# Minibinder interface with bacterial S-adenosylmethionine decarboxylase proenzyme

Target sequence: MSHNALFRSGKGLGTPGTTREKEKTNAASLEARDDHFVVKNGVRCAGAHLIVDLYQAERLDDIAHIEETLRACVDAAGATLLHIHLHHFEPNGGVSGVAVLAESHISIHSWPEHGYAALDIFMCGDAVPDACVPVLRAAFAPKNIAVSELLRGQGAT

Starting binder sequence: MIDIEIRIPSSGELLWYSAVSSIARKNYEELKNKKVRFRIIFDDDDDDDDDETIEVYLFLNDNGSYKMIIQ

Structure prediction before any mutation:
């Protein structure tokens, strides 16, 4: 039975790391030009951008399944789908596509012949792009997933 | 490396990522710039031999971003 991974005594459990900043008390007094930037992990940014790599994944040539999965990702993240377009390069080949969201986008490009898919998930506002990762894992059964989060727009304001 | 274990009932199978994210956010100052390994165990009953696991290797950067490998 593994005991050392439960939690180390005294390691920062139970304390909120960051919250969405609410210091603005009178939005009207700060000019009507709200930049819609958020604070995430203590960093003011336009939004979170997840770069997602799926390795040894399945069903990457199934365009209907990919569309269904992207729609499920949008729902899981609490985002709003505006338009989705997927291009199937050949009947058993890769798919390239984008879901355009009110909150930005999800894009995918798959290489079924290598069991690899490249996605990027950019979302601003209150959407939660992290919720997409379990959906993608369940849908494509990859043996490995790499995720890199980039906080976009730092320093823009 | 910091090792963290999370046990999740099978009914919460899709919540493992948010559990990792929540712990990382709440403990950002302690965990940043360190290699962290989460081991997620999906525990449907008392029999430990059948437990499905996910291993997540996380690195939280100073700028609030992260890199993660899920196996």
């Amino acid at each position: 039975m593994s005991h050392n991974a439960l939690f180390r005594s005294g390691k920062g459990l139970g304390t909120p790391g960051t919250t969405r900043e609410k210091e603005k008390t009178n939005a009207a007094s700060l000019e009507a030009r709200d930049d819609h930037f958020v604070v995430k992990n203590g960093v003011r940014c336009a939004g979170a951008h997840l770069i997602v790599d799926l390795y040894q994944a399945e069903r990457l040539d199934d365009i209907a399944h990919i569309e269904e999965t992207l729609r499920a990702c949008v729902d899981a993240a609490g985002a709003t789908l505006l338009h989705i377009h997927l291009h199937h390069f050949e009947p058993n080949g890769g798919v390239s596509g984008v879901a355009v969201l009110a909150e930005s986008h999800i894009s995918i490009h798959s290489w079924p012949e290598h069991g690899y898919a490249a996605l990027d998930i950019f979302m601003c506002g209150d959407a939660v792009p992290d919720a997409c990762v379990p959906v993608l894992r369940a849908a494509f059964a990859p043996k490995n997933i790499a995720v890199s989060e980039l906080l976009r727009g730092q320093g823009a304001t | 490396m910091i090792d963290i274990e999370i046990r999740i009932p099978s009914s919460g199978e899709l919540l493992w990522y948010s559990a990792v994210s929540s712990i990382a956010r709440k403990n950002y100052e302690e965990l940043k710039n360190k290699k962290v390994r989460f081991r997620i165990i999906f525990d449907d009953d008392d029999d430990d031999d059948d437990d499905e696991t996910i291993e997540v290797y996380l690195f939280l950067n100073d700028n609030g971003s992260y890199k993660m490998i899920i196996q």

All structures and binding changes here are computed predictions, not measurements.

## The binder's helix, strands and loops

The first variant combined Glu30Gln, at a helix position with no steady target contact, and Ile54Tyr, where the binder's third strand packed against the target's Arg137. It was predicted to bind worse and was dropped. Tyr54 still met Arg137, but the binder shifted and its Trp16 lost that arginine, perhaps displaced by the larger ring.

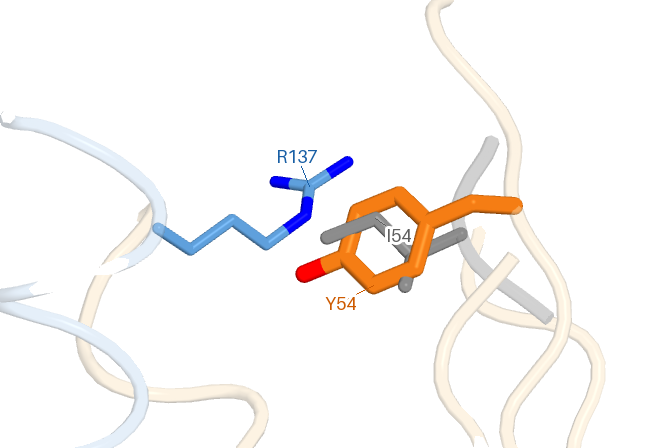
Ile54Tyr beside the target's Arg137, with the old binder overlaid on the new pose, the old side chain gray, the new one orange and target residues blue. These views use one predicted model apiece and draw its polar contacts as dashes; the text follows the consensus of the predictions, so the two can differ.

Trp16Gln replaced a helix residue lying against the target's Pro134 and Arg137, and came with Glu30Tyr. Predicted binding was far worse, and no reliable pose emerged. Losing a broad aromatic surface is a plausible cause, though the mutations were not separated.

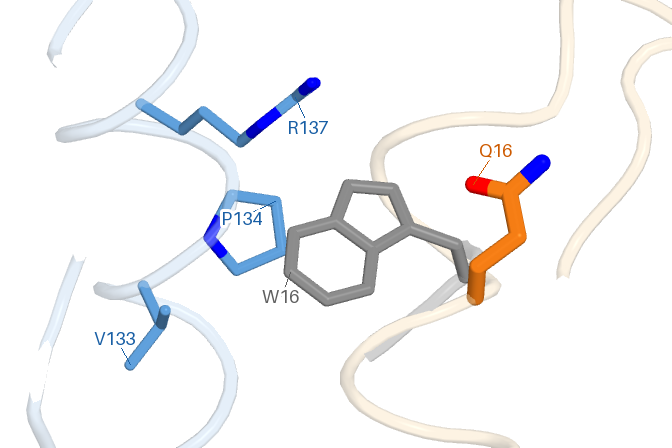
Trp16Gln overlaid on the earlier pose, near the target's Val133, Pro134 and Arg137.

Lys34Pro changed a loop away from the interface, while Tyr66Ser removed a fourth-strand ring that packed on the target's Val147 and Glu149 and hydrogen-bonded to Asp130. The prediction was about level, so the starting sequence remained the working design. Ser66 kept the backbone pairing with Glu149, and new contacts from the binder's helix may have offset the lost ring.

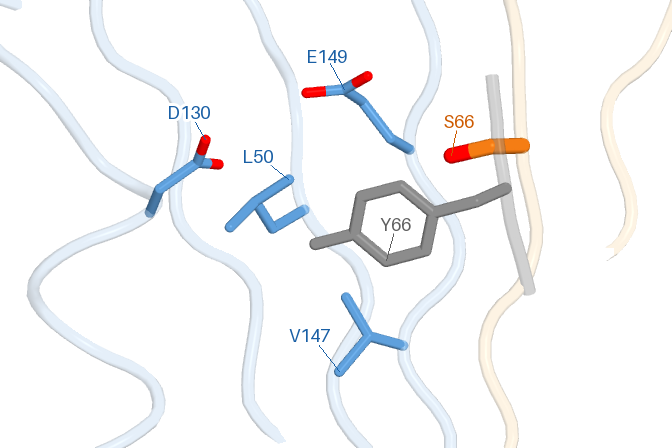
Tyr66Ser with the target's Leu50, Asp130, Val147 and Glu149.

Leu14Thr altered a loop residue that grazed the target's Pro134 and Ala138, alongside Asn27His, which had no steady partner. Predicted binding hardly changed, and neither was kept. Thr14 only brushed Pro134, and His27 found no lasting contact.

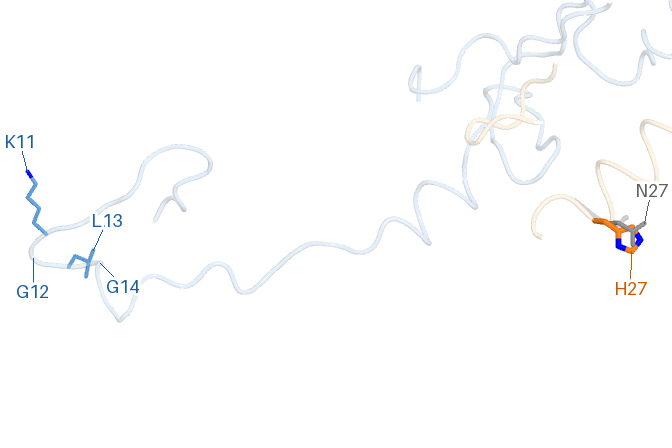
Asn27His with the target's Lys11, Gly12, Leu13 and Gly14.

Met1Asp and Ile4Glu, both off the interface, accompanied Gly64Arg, whose glycine made a backbone hydrogen bond to the target's Asn41. This variant was predicted to bind far worse and could not be placed with confidence. Arginine may have crowded the glycine's site, or a charge at position 4 may have unsettled the binder's fold.

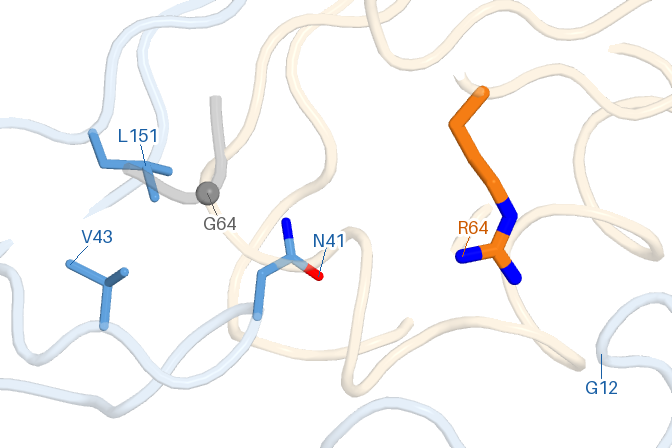
Gly64Arg overlaid on the earlier pose, near the target's Gly12, Asn41, Val43 and Leu151.

## The strands facing the target's Ala146 and Arg137

Ile69Val shortened a fourth-strand side chain resting on the target's Ala146. The predicted result was much the same, and isoleucine stayed. Val69 only skimmed Ile145, while the binder's Ser65 and Tyr66 gained packing that may have compensated.

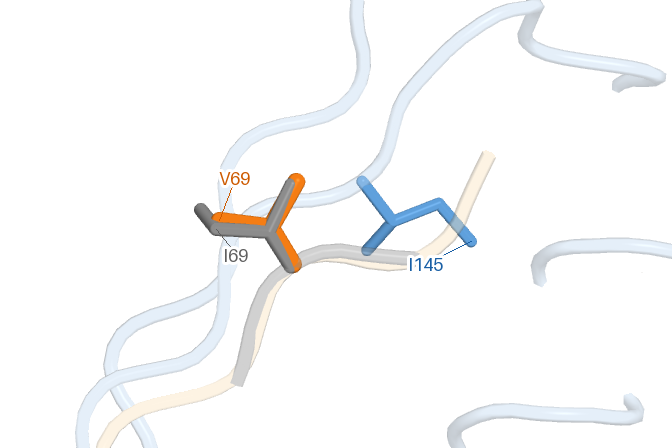
Ile69Val beside the target's Ile145, with the old binder overlaid on the new pose.

Ile69Met revisited that Ala146 contact, together with Met1Phe away from the target. Again predicted binding held steady, and the working design stood. Met69 also packed on Ala146, suggesting that this site accepts various aliphatic side chains.

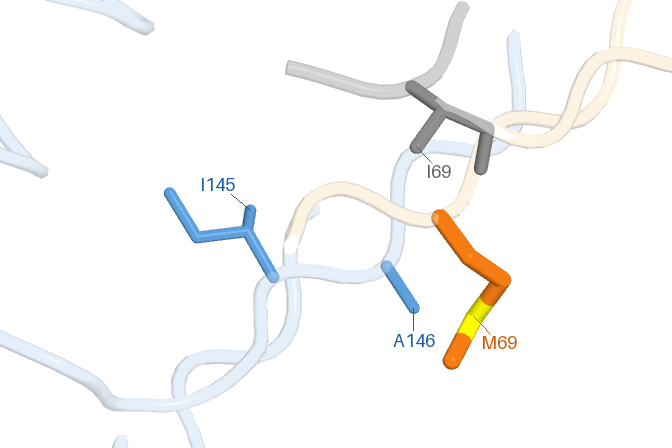
Ile69Met with the target's Ile145 and Ala146.

Ile54Trp, on its own, enlarged the residue against the target's Arg137. It was predicted to bind worse and was discarded. As with tyrosine, the ring reached Arg137 while the binder's Trp16 lost it, so the two aromatics may have competed for the arginine.

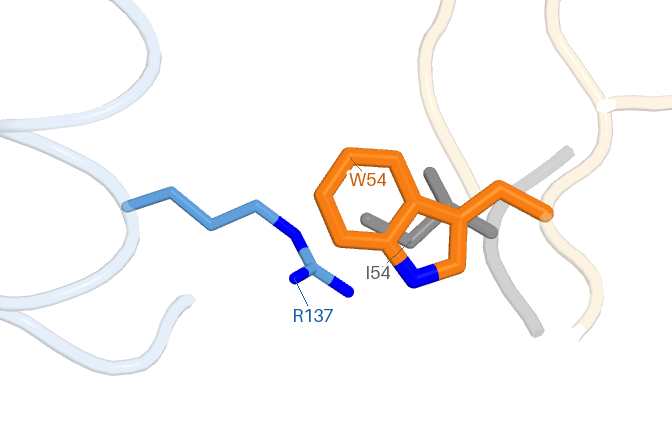
Ile54Trp against the target's Arg137.

Lys67Phe replaced a residue in faint contact with the target's Val147 and Ser148. No real change in binding was predicted, and it was not adopted. Phe67 packed on Ala146 and Ser148, but the binder's Tyr66 came off Val147, possibly an even trade.

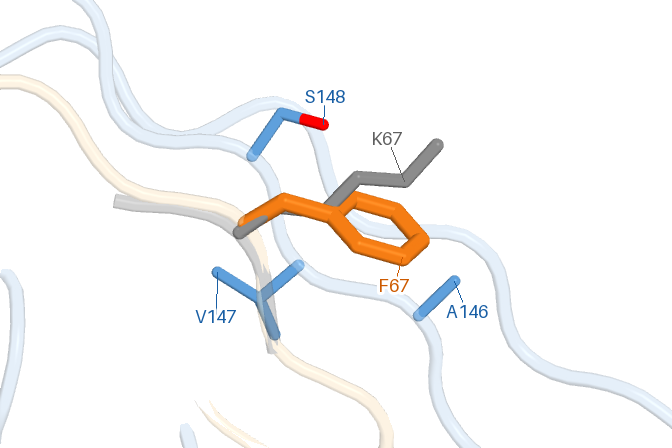
Lys67Phe with the target's Ala146, Val147 and Ser148.

Ile54Asn put a small polar group where isoleucine had packed on the target's Arg137. The variant was predicted to bind worse, leaving the working design unchanged. Asn54 hydrogen-bonded to Arg137, but the binder's Trp16 lost Pro134. All three variants at position 54 cost Trp16 a contact, which suggests that isoleucine helped seat it.

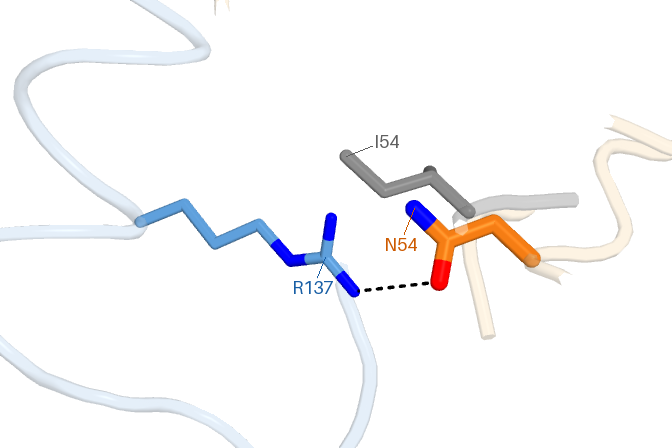
Ile54Asn beside the target's Arg137.

Leu14Gly removed the light touch on the target's Pro134 and Ala138, and Ile70Trp enlarged a residue that both packed on and paired backbones with Ile145. Far worse binding was predicted, with no dependable pose. Tryptophan may have been too bulky for the strand pairing, although a more flexible loop could also have contributed.

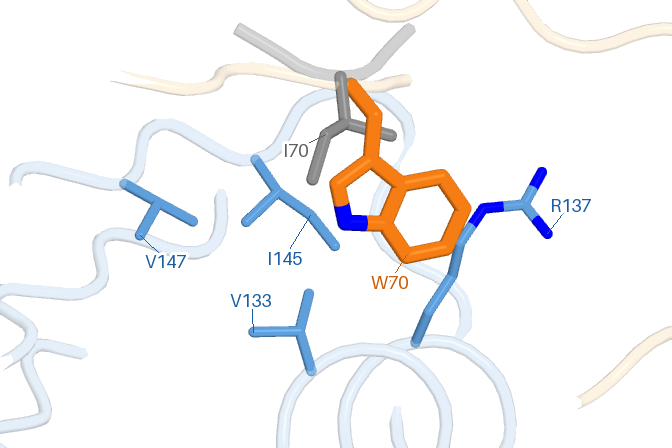
Ile70Trp overlaid on the earlier pose, among the target's Val133, Arg137, Ile145 and Val147.

## The target's Pro134 helix and neighboring strand

Leu14Met changed the same lightly engaged loop residue, and Asn63Asp changed one that skimmed the target's Val43, Leu151 and Gln154. The pair was predicted to bind better and became the working design. Met14 packed on Pro134 and Val135, and Asp63 formed a hydrogen bond to Gln154 involving the backbone. Either firmer contact could account for the gain.

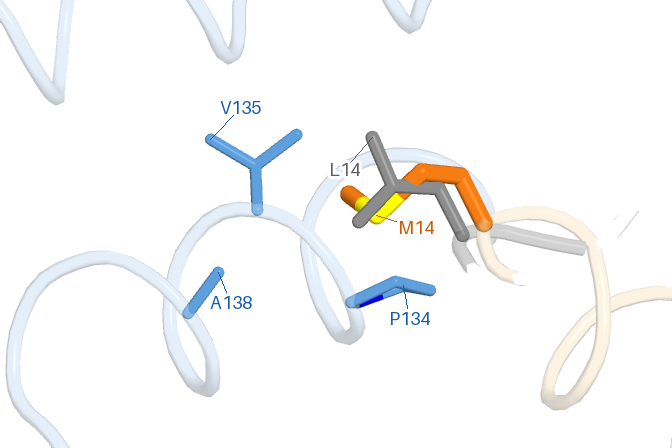
Leu14Met with the target's Pro134, Val135 and Ala138.

Trp16Phe, Tyr28Gln and Ser65Arg came together, at residues then packing on the target's Val133, Pro134 and Arg137, on Asn41, and on Leu150, respectively. The set was predicted to bind worse and was left behind. Phe16 lost Val133, while Arg65 kept Leu150. Gln28 barely reached Asn41, and the binder's Gly64 lost its hydrogen bond there, so a looser hold on Asn41 may have mattered.

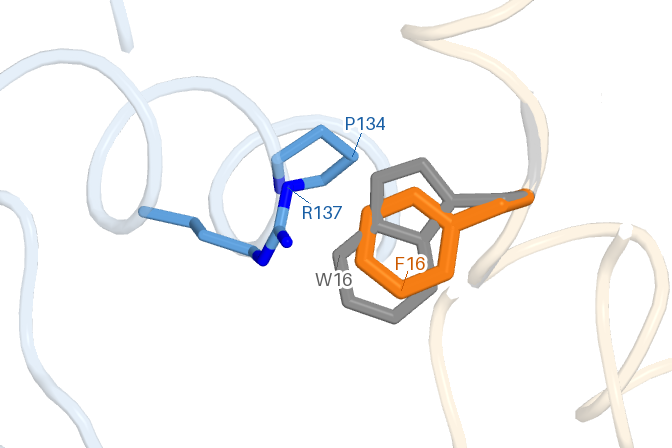
Trp16Phe near the target's Pro134 and Arg137, with the old binder overlaid on the new pose.

Met68Ala trimmed a residue that met the target's Val147 through backbone pairing alone. This single mutation was predicted to bind better and was carried forward. The pairing persisted, and the contacts do not explain the gain.

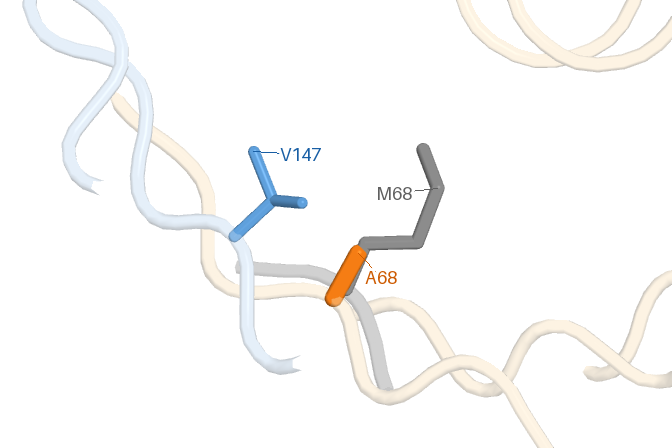
Met68Ala opposite the target's Val147.

The next variant joined Tyr17Phe, Ser21Leu and Lys67Asn. The binder's Tyr17 had packed on the target's Asp130, Val133, Pro134 and Val147, Ser21 had hydrogen-bonded to Asp130, and Lys67 had rested on Ser148. Predicted binding improved, and all three entered the working design. Phe17 kept all but Val147, Leu21 packed on Asp130, and Asn67 hydrogen-bonded to Ser148. A more nonpolar helix face and a polar partner for the serine may both have helped.

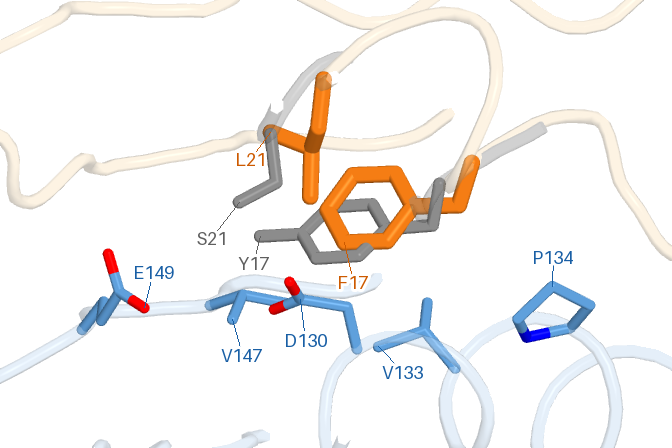
Tyr17Phe and Ser21Leu with the target's Asp130, Val133, Pro134, Val147 and Glu149.

Met14Lys, Leu21Trp and Gln71Glu altered the packing on the target's Pro134 and Val135, the packing on Asp130, and a hydrogen bond to Asn144, respectively. The combination was predicted to bind worse and was not retained. Lys14 and Glu71 made only glancing contacts. Trp21 stayed on Asp130, but the binder's Arg25 lost its salt bridges to Asp130 and Glu149, perhaps crowded out by the ring.

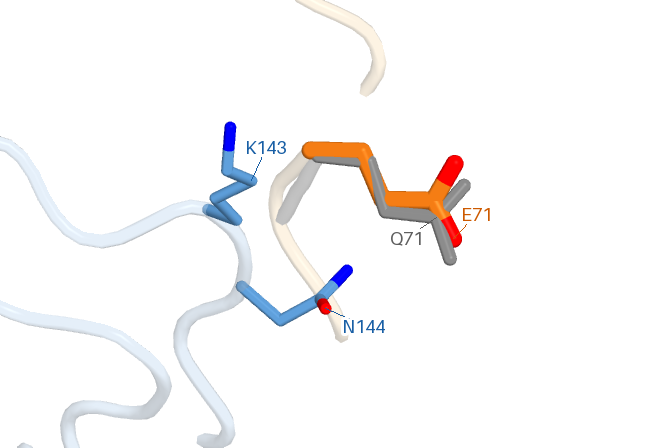
Gln71Glu near the target's Lys143 and Asn144.

Trp16Phe returned at the contact with the target's Pro134 and Arg137, now with Asp48Pro and Phe59Thr, both off the interface. Predicted binding was essentially unchanged, so the working design stayed. Phe16 held both partners, hinting that the earlier loss with this mutation owed more to its companions.

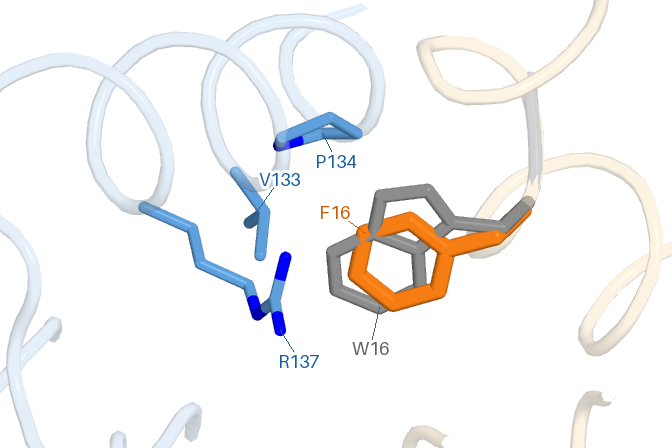
Trp16Phe with the target's Val133, Pro134 and Arg137.

## What the target wants

The best design carried Leu14Met, Tyr17Phe, Ser21Leu, Asn63Asp, Lys67Asn and Met68Ala. It was predicted to bind far better than the start, with a confidently modelled interface.

Final binder sequence: MIDIEIRIPSSGEMLWFSAVLSIARKNYEELKNKKVRFRIIFDDDDDDDDDETIEVYLFLNDDGSYNAIIQ

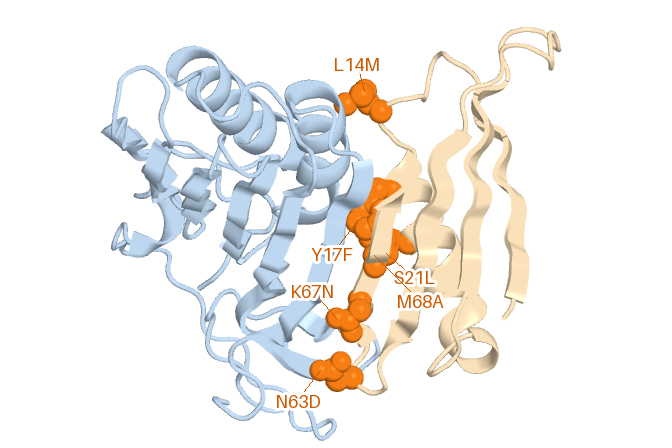
The final complex, with the target pale blue, the binder pale orange and side chains that differ from the start as orange spheres.

The predictions favor a binder strand whose positions 66, 68 and 70 pair backbones with the target's Glu149, Val147 and Ile145. Alanine was preferred to methionine at 68, while 66 and 69 tolerated changes. Polar binder residues along this edge, Asp63, Asn67 and Gln71, hydrogen-bonded to the target's Gln154, Ser148 and Asn144.

Against the target's helix from Asp130 to Arg137, they favor nonpolar packing from the binder's Met14, an aromatic at 16, Phe17, Leu21 and Ile54. Salt bridges completed this face, from the binder's Arg25 to the target's Asp130 and Glu149, and from its Glu52 to Arg137. Of the retained mutations, only Met68Ala was tested alone.

The clearest thing to avoid is a large aromatic or asparagine at binder position 54. Glutamine at 16, arginine at 64 and tryptophan at 21 or 70 also appeared in variants predicted to bind worse, though always alongside other mutations.